Interviewer: A methionine sits near the end of a target helix, just before a loop with a proline. What site does it belong to?

Designer: A mostly helical face of a HEPN domain-containing protein from Roseateles, where alanines and other nonpolar residues are bordered by arginines and a lysine. Every structure here is a prediction, and each effect on binding is judged from a model's assessment of the interface rather than measured.

Interviewer: The target sequence is: MAITHRDLLRLAVRQAMTPTEPWRRSAISRAYYAAFHRCLLWEKALPHKSRVKTSGGAHKQLIDRLLAPHPACGPLVAKRSKDLGELLAVQRDRRVDADYRLKKQISATDLARQMAQAAAVLKACER

The starting minibinder, 94 residues long, is: MKLIERYVELLEKAKSEEEFKSILKEMKKDFKKLVKEEAGEDEAEALSELLEIVFDVIEEELSEEYKTSGSLNSKSISKFKNIFIIIESFIFSA

Modelled complex:
Amino acid sequence: MAITHRDLLRLAVRQAMTPTEPWRRSAISRAYYAAFHRCLLWEKALPHKSRVKTSGGAHKQLIDRLLAPHPACGPLVAKRSKDLGELLAVQRDRRVDADYRLKKQISATDLARQMAQAAAVLKACER
Amino acid sequence: MKLIERYVELLEKAKSEEEFKSILKEMKKDFKKLVKEEAGEDEAEALSELLEIVFDVIEEELSEEYKTSGSLNSKSISKFKNIFIIIESFIFSA
């Protein structure tokens, strides 16, 4: 059975219910991927894709495209795209910390903000 | 803190799935009011959307437990207390 971006955020919420840092780090990661995959779907539906060219991984490329929307998309969509890119960039940084910076302390506040910002991304993509 | 303790006690005493769902509905309403009253305006919308998701997850898990075992597990209710604490703490710091 396939899953959706919604399933990833719901999993993050379930993982957040366990009060240990390993589960907190896992929840931060799942919340990021929920936002990432929702943004991919949102971008796919745009009438004009960003022309920005970048090297690097899929995460950086998506964020760079969201931050530099095609001007033909109009000012309202362009602002939403930039806002989404900024939210996704901040959440990606937290995911990098959670996944790779094993000696960095990750707080419950970091988790709450990550989950709230992922929910905001999902909502903004549905407007 | 007293909001969470009050509702956890009510959930632990719930005798039916309908009573449990009614308690969750009221709890969600009170948490959204707390967000509106205490969180910064920019954070409030995001927190409100997160609360919708959190309460949907809790309702789903407890409804499934009730369907499969015929009763509510107080350990499950206690487990949900942690996420409520995390969210409440964030509301006051946001």
């Amino acid at each position: 059975m396939a899953i959706t971006h919604r399933d990833l955020l719901r999993l993050a919420v379930r993982q957040a219910m366990t009060p240990t840092e390993p589960w907190r780090r896992s929840a931060i990661s799942r919340a990021y991927y929920a936002a990432f995959h929702r943004c991919l779907l949102w971008e796919k539906a745009l009438p004009h894709k960003s022309r920005v060219k970048t090297s690097g991984g899929a995460h950086k490329q998506l964020i760079d495209r969201l931050l530099a929307p095609h001007p033909a998309c109009g000012p309202l969509v362009a602002k939403r795209s930039k806002d989404l890119g900024e939210l996704l960039a901040v959440q990606r940084d937290r995911r990098v910390d959670a996944d790779y910076r094993l000696k960095k302390q990750i707080s419950a506040t970091d988790l709450a903000r990550q989950m709230a910002q992922a929910a905001a991304v999902l909502k903004a993509c549905e407007r | 803190m007293k909001l969470i303790e009050r509702y956890v006690e009510l959930l632990e005493k719930a005798k039916s799935e309908e009573e449990f769902k009614s308690i969750l509905k009221e709890m969600k309403k009170d948490f959204k009011k707390l967000v509106k009253e205490e969180a910064g305006e920019d954070e409030a919308e995001a927190l409100s959307e997160l609360l919708e998701i959190v309460f949907d997850v809790i309702e789903e898990e407890l409804s499934e437990e009730y369907k499969t075992s015929g009763s509510l597990n107080s350990k499950s209710i206690s487990k949900f207390k942690n996420i409520f604490i995390i969210i409440e703490s964030f509301i006051f710091s946001a």

How do they meet?

Designer: The binder's helix 3 lays L50, I53, V54 and V57 across the nonpolar middle of the site, with glutamates reaching the charged rim. Its helix 4 covers that methionine, the target's M17, using K79, F80 and I83, and continues along the face with I86 and F90. Each step mutates the reference, meaning the best binder so far.

Interviewer: The first step combines L50F in helix 3 with I83V in helix 4. What happens?

Designer: The pair is predicted to weaken binding sharply. L50 rests against the target's M115 and A116, and phenylalanine keeps those while adding A119. Valine at 83 retains the target's A16 and M17 but lets go of V13. The binder's A46 also shifts from the target's A116 to A120, so the ring may be displacing its helix, though this step cannot separate the mutations.

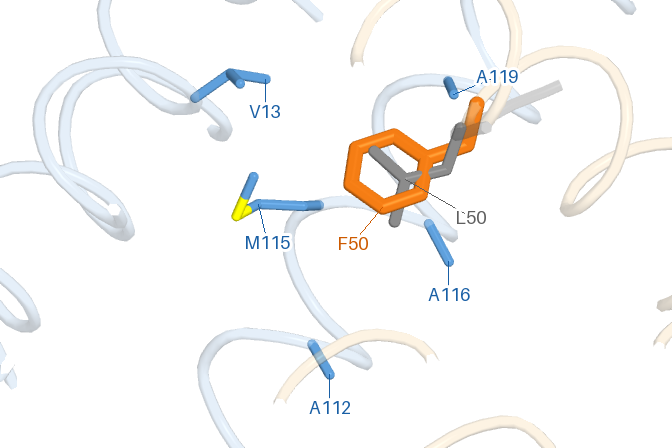
L50F beside target V13, A112, M115, A116 and A119, with the old side chain gray, the new one orange and the target's residues blue. Throughout, dashed lines are the polar contacts of just the one model drawn; the text counts only contacts that most of the models share.

Interviewer: And I83V alone?

Designer: Predicted binding stays about the same. The shorter side chain again gives up the target's V13 while holding A16 and M17. That loss seems tolerable, which points to L50F, alone or in combination, as the trouble before.

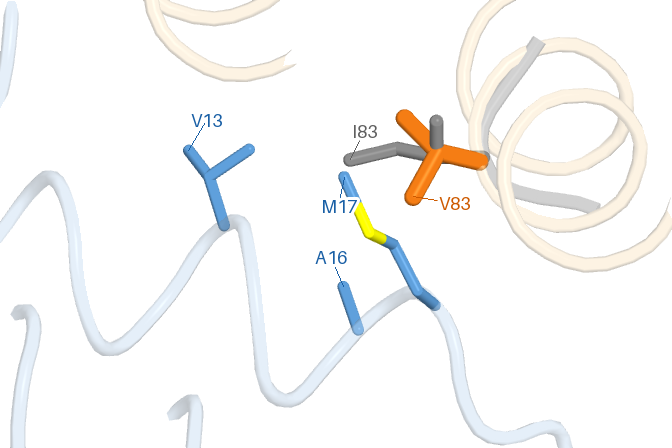
I83V with target V13, A16 and M17.

Interviewer: What about S93Q, near the end of helix 4?

Designer: It makes no real difference to predicted binding. Serine only grazes the target's T109, whereas glutamine is long enough to hydrogen-bond to it. A bond at the edge probably gains little over bonding to water, and the reference keeps serine.

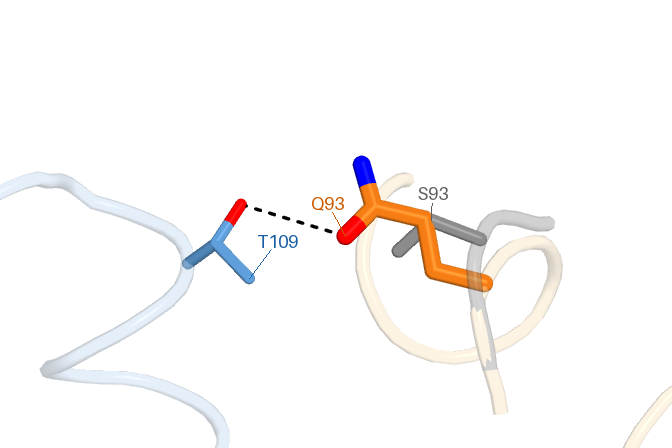
S93Q with target T109.

Interviewer: How does L50R fare?

Designer: It is predicted to weaken binding severely. Leucine lies on the target's M115 and A116, but with arginine the model finds no reliable placement for the binder, so I cannot describe new contacts. Burying a charge against that nonpolar surface is the likely cost.

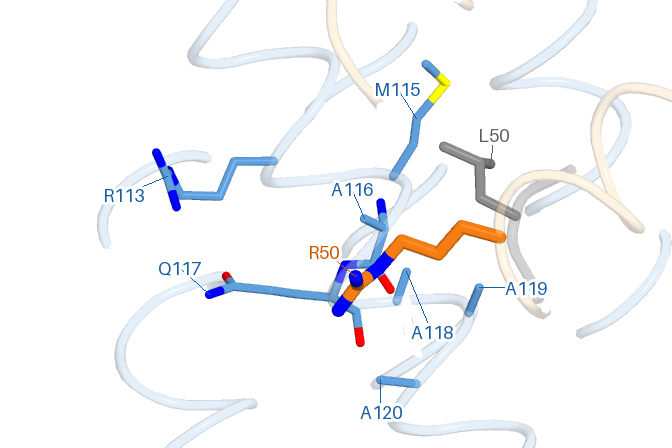
L50R, laid onto the earlier design's pose, with target R113 and M115 through A120.

Interviewer: E43R reverses a charge in helix 3. What follows?

Designer: Predicted binding hardly moves. The glutamate forms a salt bridge with the target's R113, while arginine finds no lasting partner. A flexible side chain can probably turn into solvent here and avoid the like charge. The reference is unchanged.

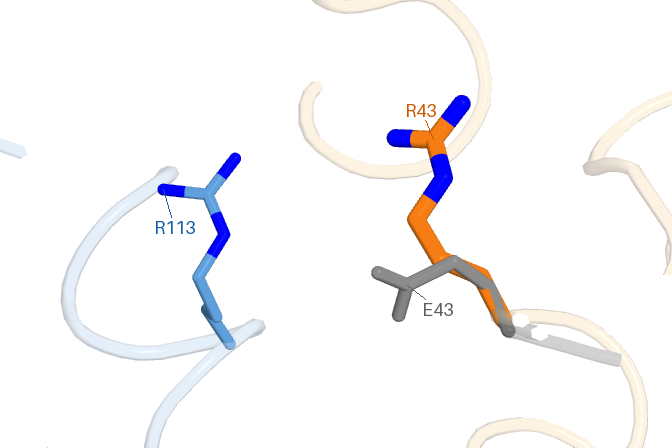
E43R with target R113.

Interviewer: Next come I53L in helix 3 and N82F in helix 4.

Designer: Together they are predicted to weaken binding. I53 spans the target's L9 and A119, and leucine keeps L9 but trades A119 for V13. Phenylalanine at 82 adds the target's M17 to the P19 contact that asparagine makes, while the neighboring binder residue I83 loses A16. Either the altered branching or the bulky ring could disturb the fit.

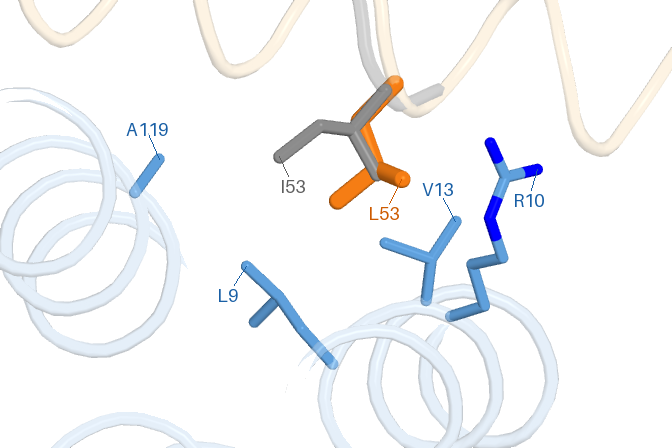
I53L with target L9, R10, V13 and A119.

Interviewer: What do E60D and I83T do?

Designer: The prediction is weaker binding again. E60 bridges the target's R10 and R14, but the shorter aspartate reaches only R10. Threonine at 83 merely brushes M17, where isoleucine covers the target's V13, A16 and M17. Valine is tolerated and is similar in size, so threonine's hydroxyl may suit this greasy patch poorly, but the lost salt bridge could matter too.

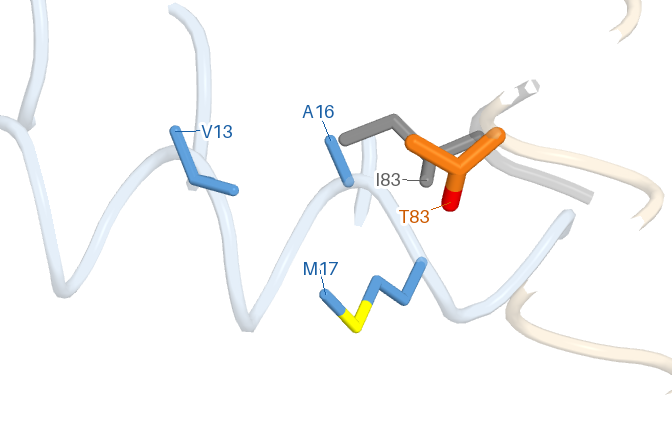
I83T with target V13, A16 and M17.

Interviewer: And E43N?

Designer: Binding is predicted to be essentially unchanged. Asparagine drops the salt bridge to the target's R113 and makes no stable contact in its place. With both a neutral and a positive replacement tolerated, that bridge looks dispensable. The starting design remains the reference.

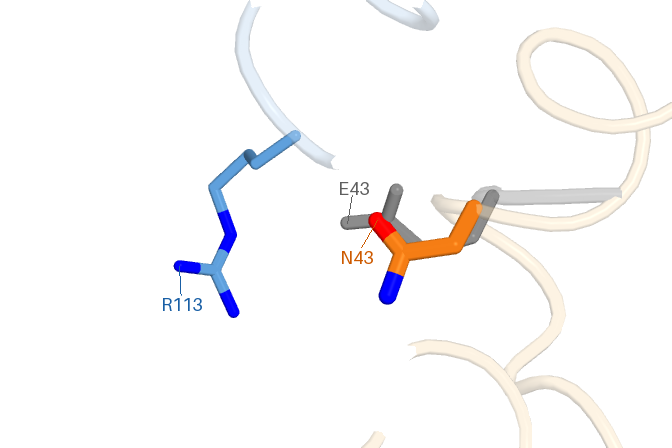
E43N with target R113.

Interviewer: What about E49R, in helix 3, with I83A?

Designer: They are predicted to weaken binding greatly. E49 leans on the target's K123 and pairs with its charge. Arginine still leans there, but forms its salt bridge with the target's E126. Alanine at 83 keeps M17 and loses V13 and A16. An underfilled nonpolar patch is a plausible cause, as is a positive charge beside lysine, and neither is isolated.

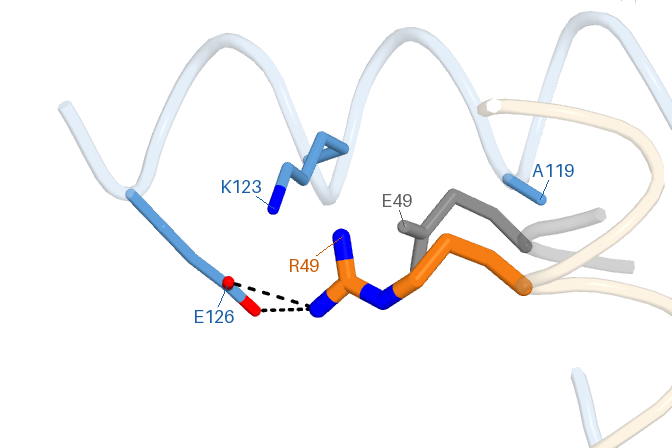
E49R with target A119, K123 and E126.

Interviewer: Then I53D, together with F90W in helix 4?

Designer: A large loss of binding is predicted. Aspartate abandons the target's L9 and A119 for salt bridges with R6 and R10. Tryptophan moves to the target's A116 from phenylalanine's place on A112 and R113, and the binder's L50 loses A116. I infer that the new charge pairs cannot make up for the disrupted nonpolar packing, whichever mutation contributes more.

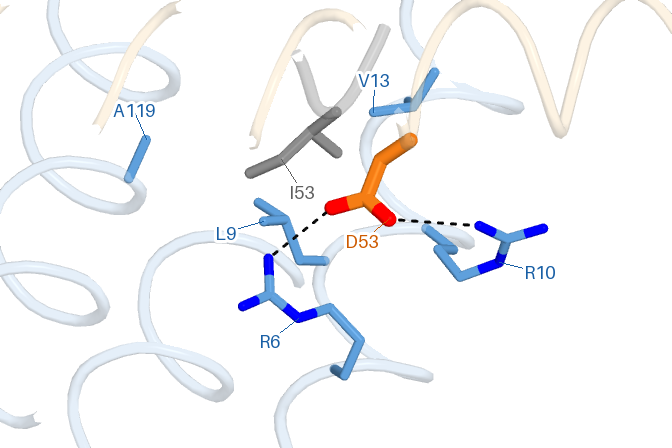
I53D with target R6, L9, R10, V13 and A119.

Interviewer: What does A46Q do in helix 3?

Designer: It is predicted to strengthen binding, and this design becomes the reference. Alanine touches only the target's A116, while glutamine extends over A120 as well. Those small target residues leave room for a longer side chain, which can plausibly lay its carbons on them and keep its amide near water.

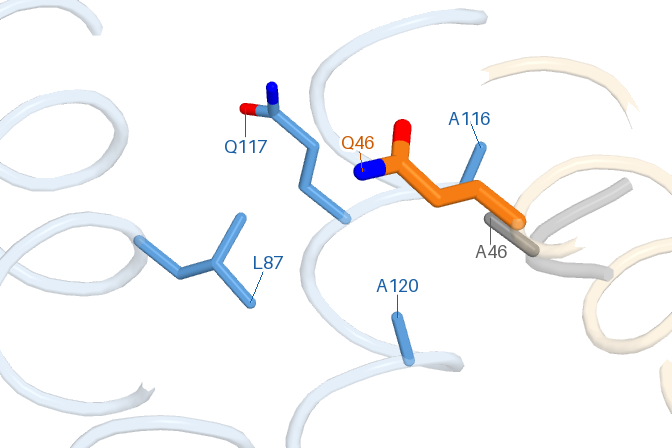
A46Q with target L87, A116, Q117 and A120.

Interviewer: On that reference, how do N82M and S89A fare, both in helix 4?

Designer: Predicted binding weakens substantially. In the new reference, N82 hydrogen-bonds to the backbone of the target's M17, and S89 to the target's T109. Methionine keeps the contact with P19 but cannot replace that bond, and alanine has no steady partner. The binder's Q46 also comes off A116 and A120. These polar groups may help hold the binder in register, though their separate roles are unknown.

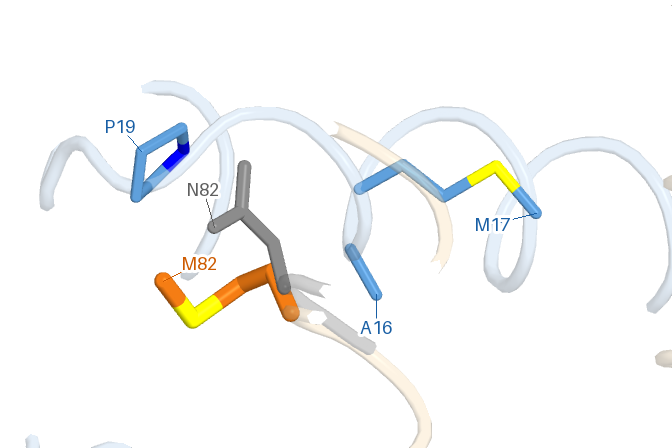
N82M with target A16, M17 and P19.

Interviewer: What about L50N with D56A, both in helix 3?

Designer: The pair is predicted to weaken binding drastically. In the reference, L50 covers the target's M115 and A116, and D56 only skims R6 and R10. The variant has no trustworthy pose from which to read contacts. I suspect the polar asparagine, given the arginine result at 50, but D56A may contribute.

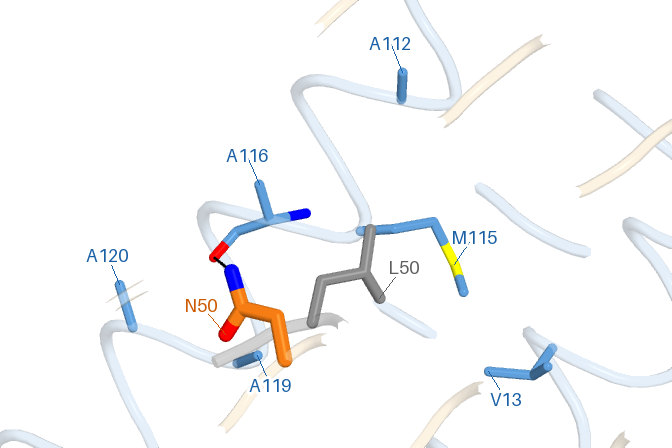
L50N with target V13, A112, M115, A116, A119 and A120.

Interviewer: L47Y and E61Y put tyrosines into helix 3. With what result?

Designer: Predicted binding falls steeply. L47 hardly reaches the target's A116, whereas tyrosine settles against it. At 61, tyrosine lies on the target's R14 and M17, replacing glutamate's salt bridge to R14. The binder's I53 also loses A119. The rings add contact, but perhaps at the price of crowding and a useful charge pair.

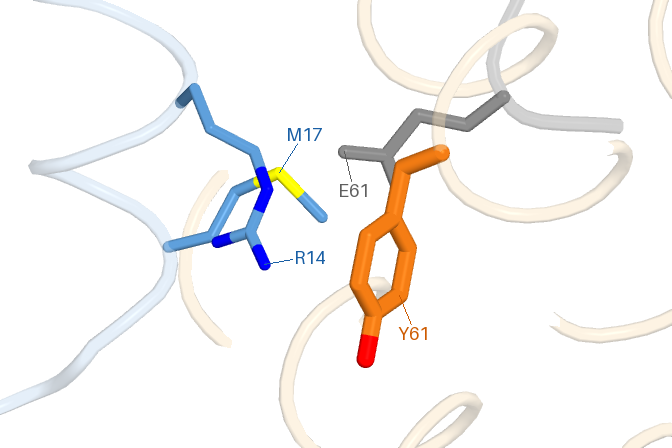
E61Y with target R14 and M17.

Interviewer: And E49A?

Designer: It leaves predicted binding about where it is. In this reference, E49 rests on the target's A119 and K123 without a salt bridge, and alanine keeps only A119. The carboxylate seems to contribute little, and the mutation is not carried forward from this step.

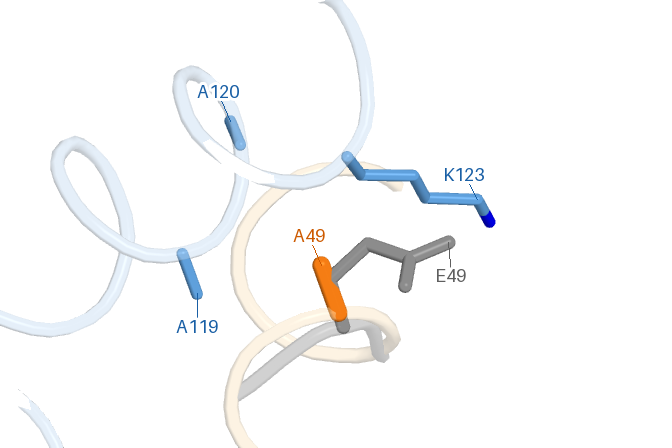
E49A with target A119, A120 and K123.

Interviewer: How about I83L with F90I?

Designer: That combination is predicted to weaken binding. Leucine holds the target's V13 and M17 but releases A16. F90 spreads across the target's T109, A112 and R113, whereas isoleucine touches A112 and A116. The binder's Q46 loses its hold on A116 and A120 too. Removing the flat ring may let the binder shift, but both mutations are candidates.

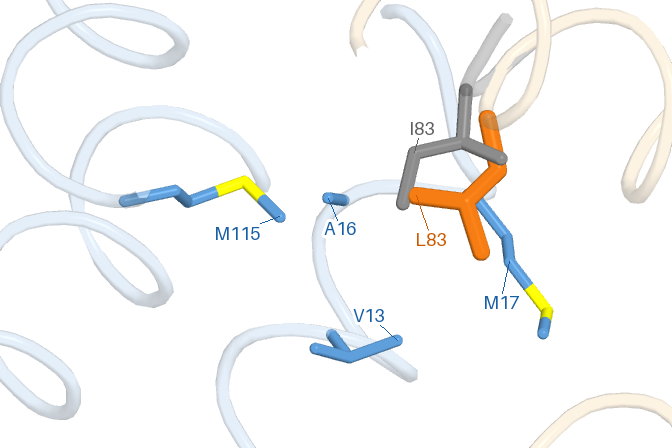
I83L with target V13, A16, M17 and M115.

Interviewer: And E49A with I83L?

Designer: This pairing is predicted to strengthen binding, so it becomes the reference. Alanine at 49 touches the target's A119 and K123, as glutamate does. Leucine at 83 keeps M17 while losing V13 and A16. The contacts do not explain the gain. E49A alone is neutral and I83L is never tried alone, so the benefit may need both. It does cast more suspicion on F90I in the previous step.

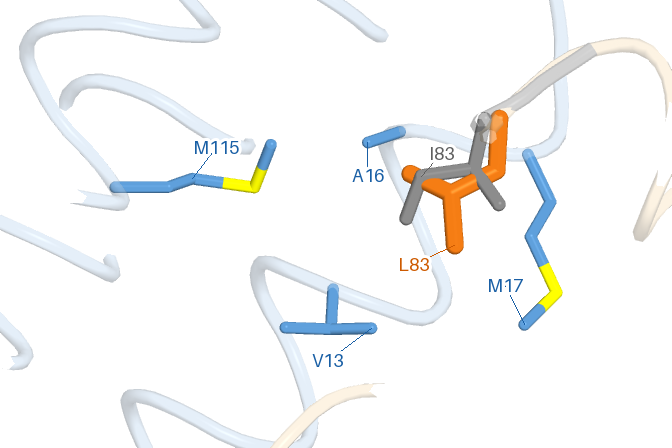
I83L with target V13, A16, M17 and M115.

Interviewer: Which design comes out best overall?

Designer: The one carrying A46Q, E49A and I83L. It has a confidently modelled interface and is predicted to bind far more strongly than the start. Its sequence is: MKLIERYVELLEKAKSEEEFKSILKEMKKDFKKLVKEEAGEDEAEQLSALLEIVFDVIEEELSEEYKTSGSLNSKSISKFKNLFIIIESFIFSA

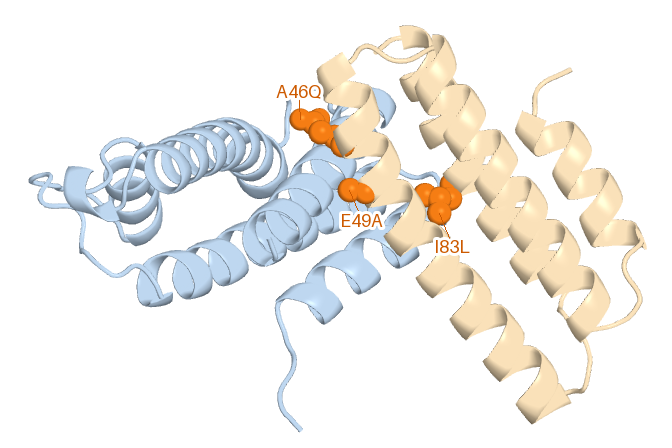
The final complex, with the target pale blue, the binder pale orange and side chains that differ from the start as orange spheres.

Interviewer: So what does this target want from a binder?

Designer: The predictions favor a closely fitted nonpolar center. On the binder, that means L50 against the target's M115 and A116, I53 between L9 and A119, and V54 and V57 over V13. Binder position 83 suits a medium aliphatic side chain on the target's M17, and phenylalanine at 90 is preferred over A112 and R113, with I86 nearby.

Around that center, they favor glutamine at binder position 46 to cover the target's A116 and A120, and alanine at 49 when paired with leucine at 83. The best design keeps D56, E60 and E61 facing the target's R6, R10 and R14, along with N82 and S89, although these are only ever changed in pairs of mutations. Binder positions 43 and 93 appear forgiving.

The predictions argue against a charge at 50 and, less directly, against polar or aromatic residues there, an acid at 53, a tiny or polar residue at 83, and extra bulky rings along the interface. A new contact seems to help only when the central packing stays in place.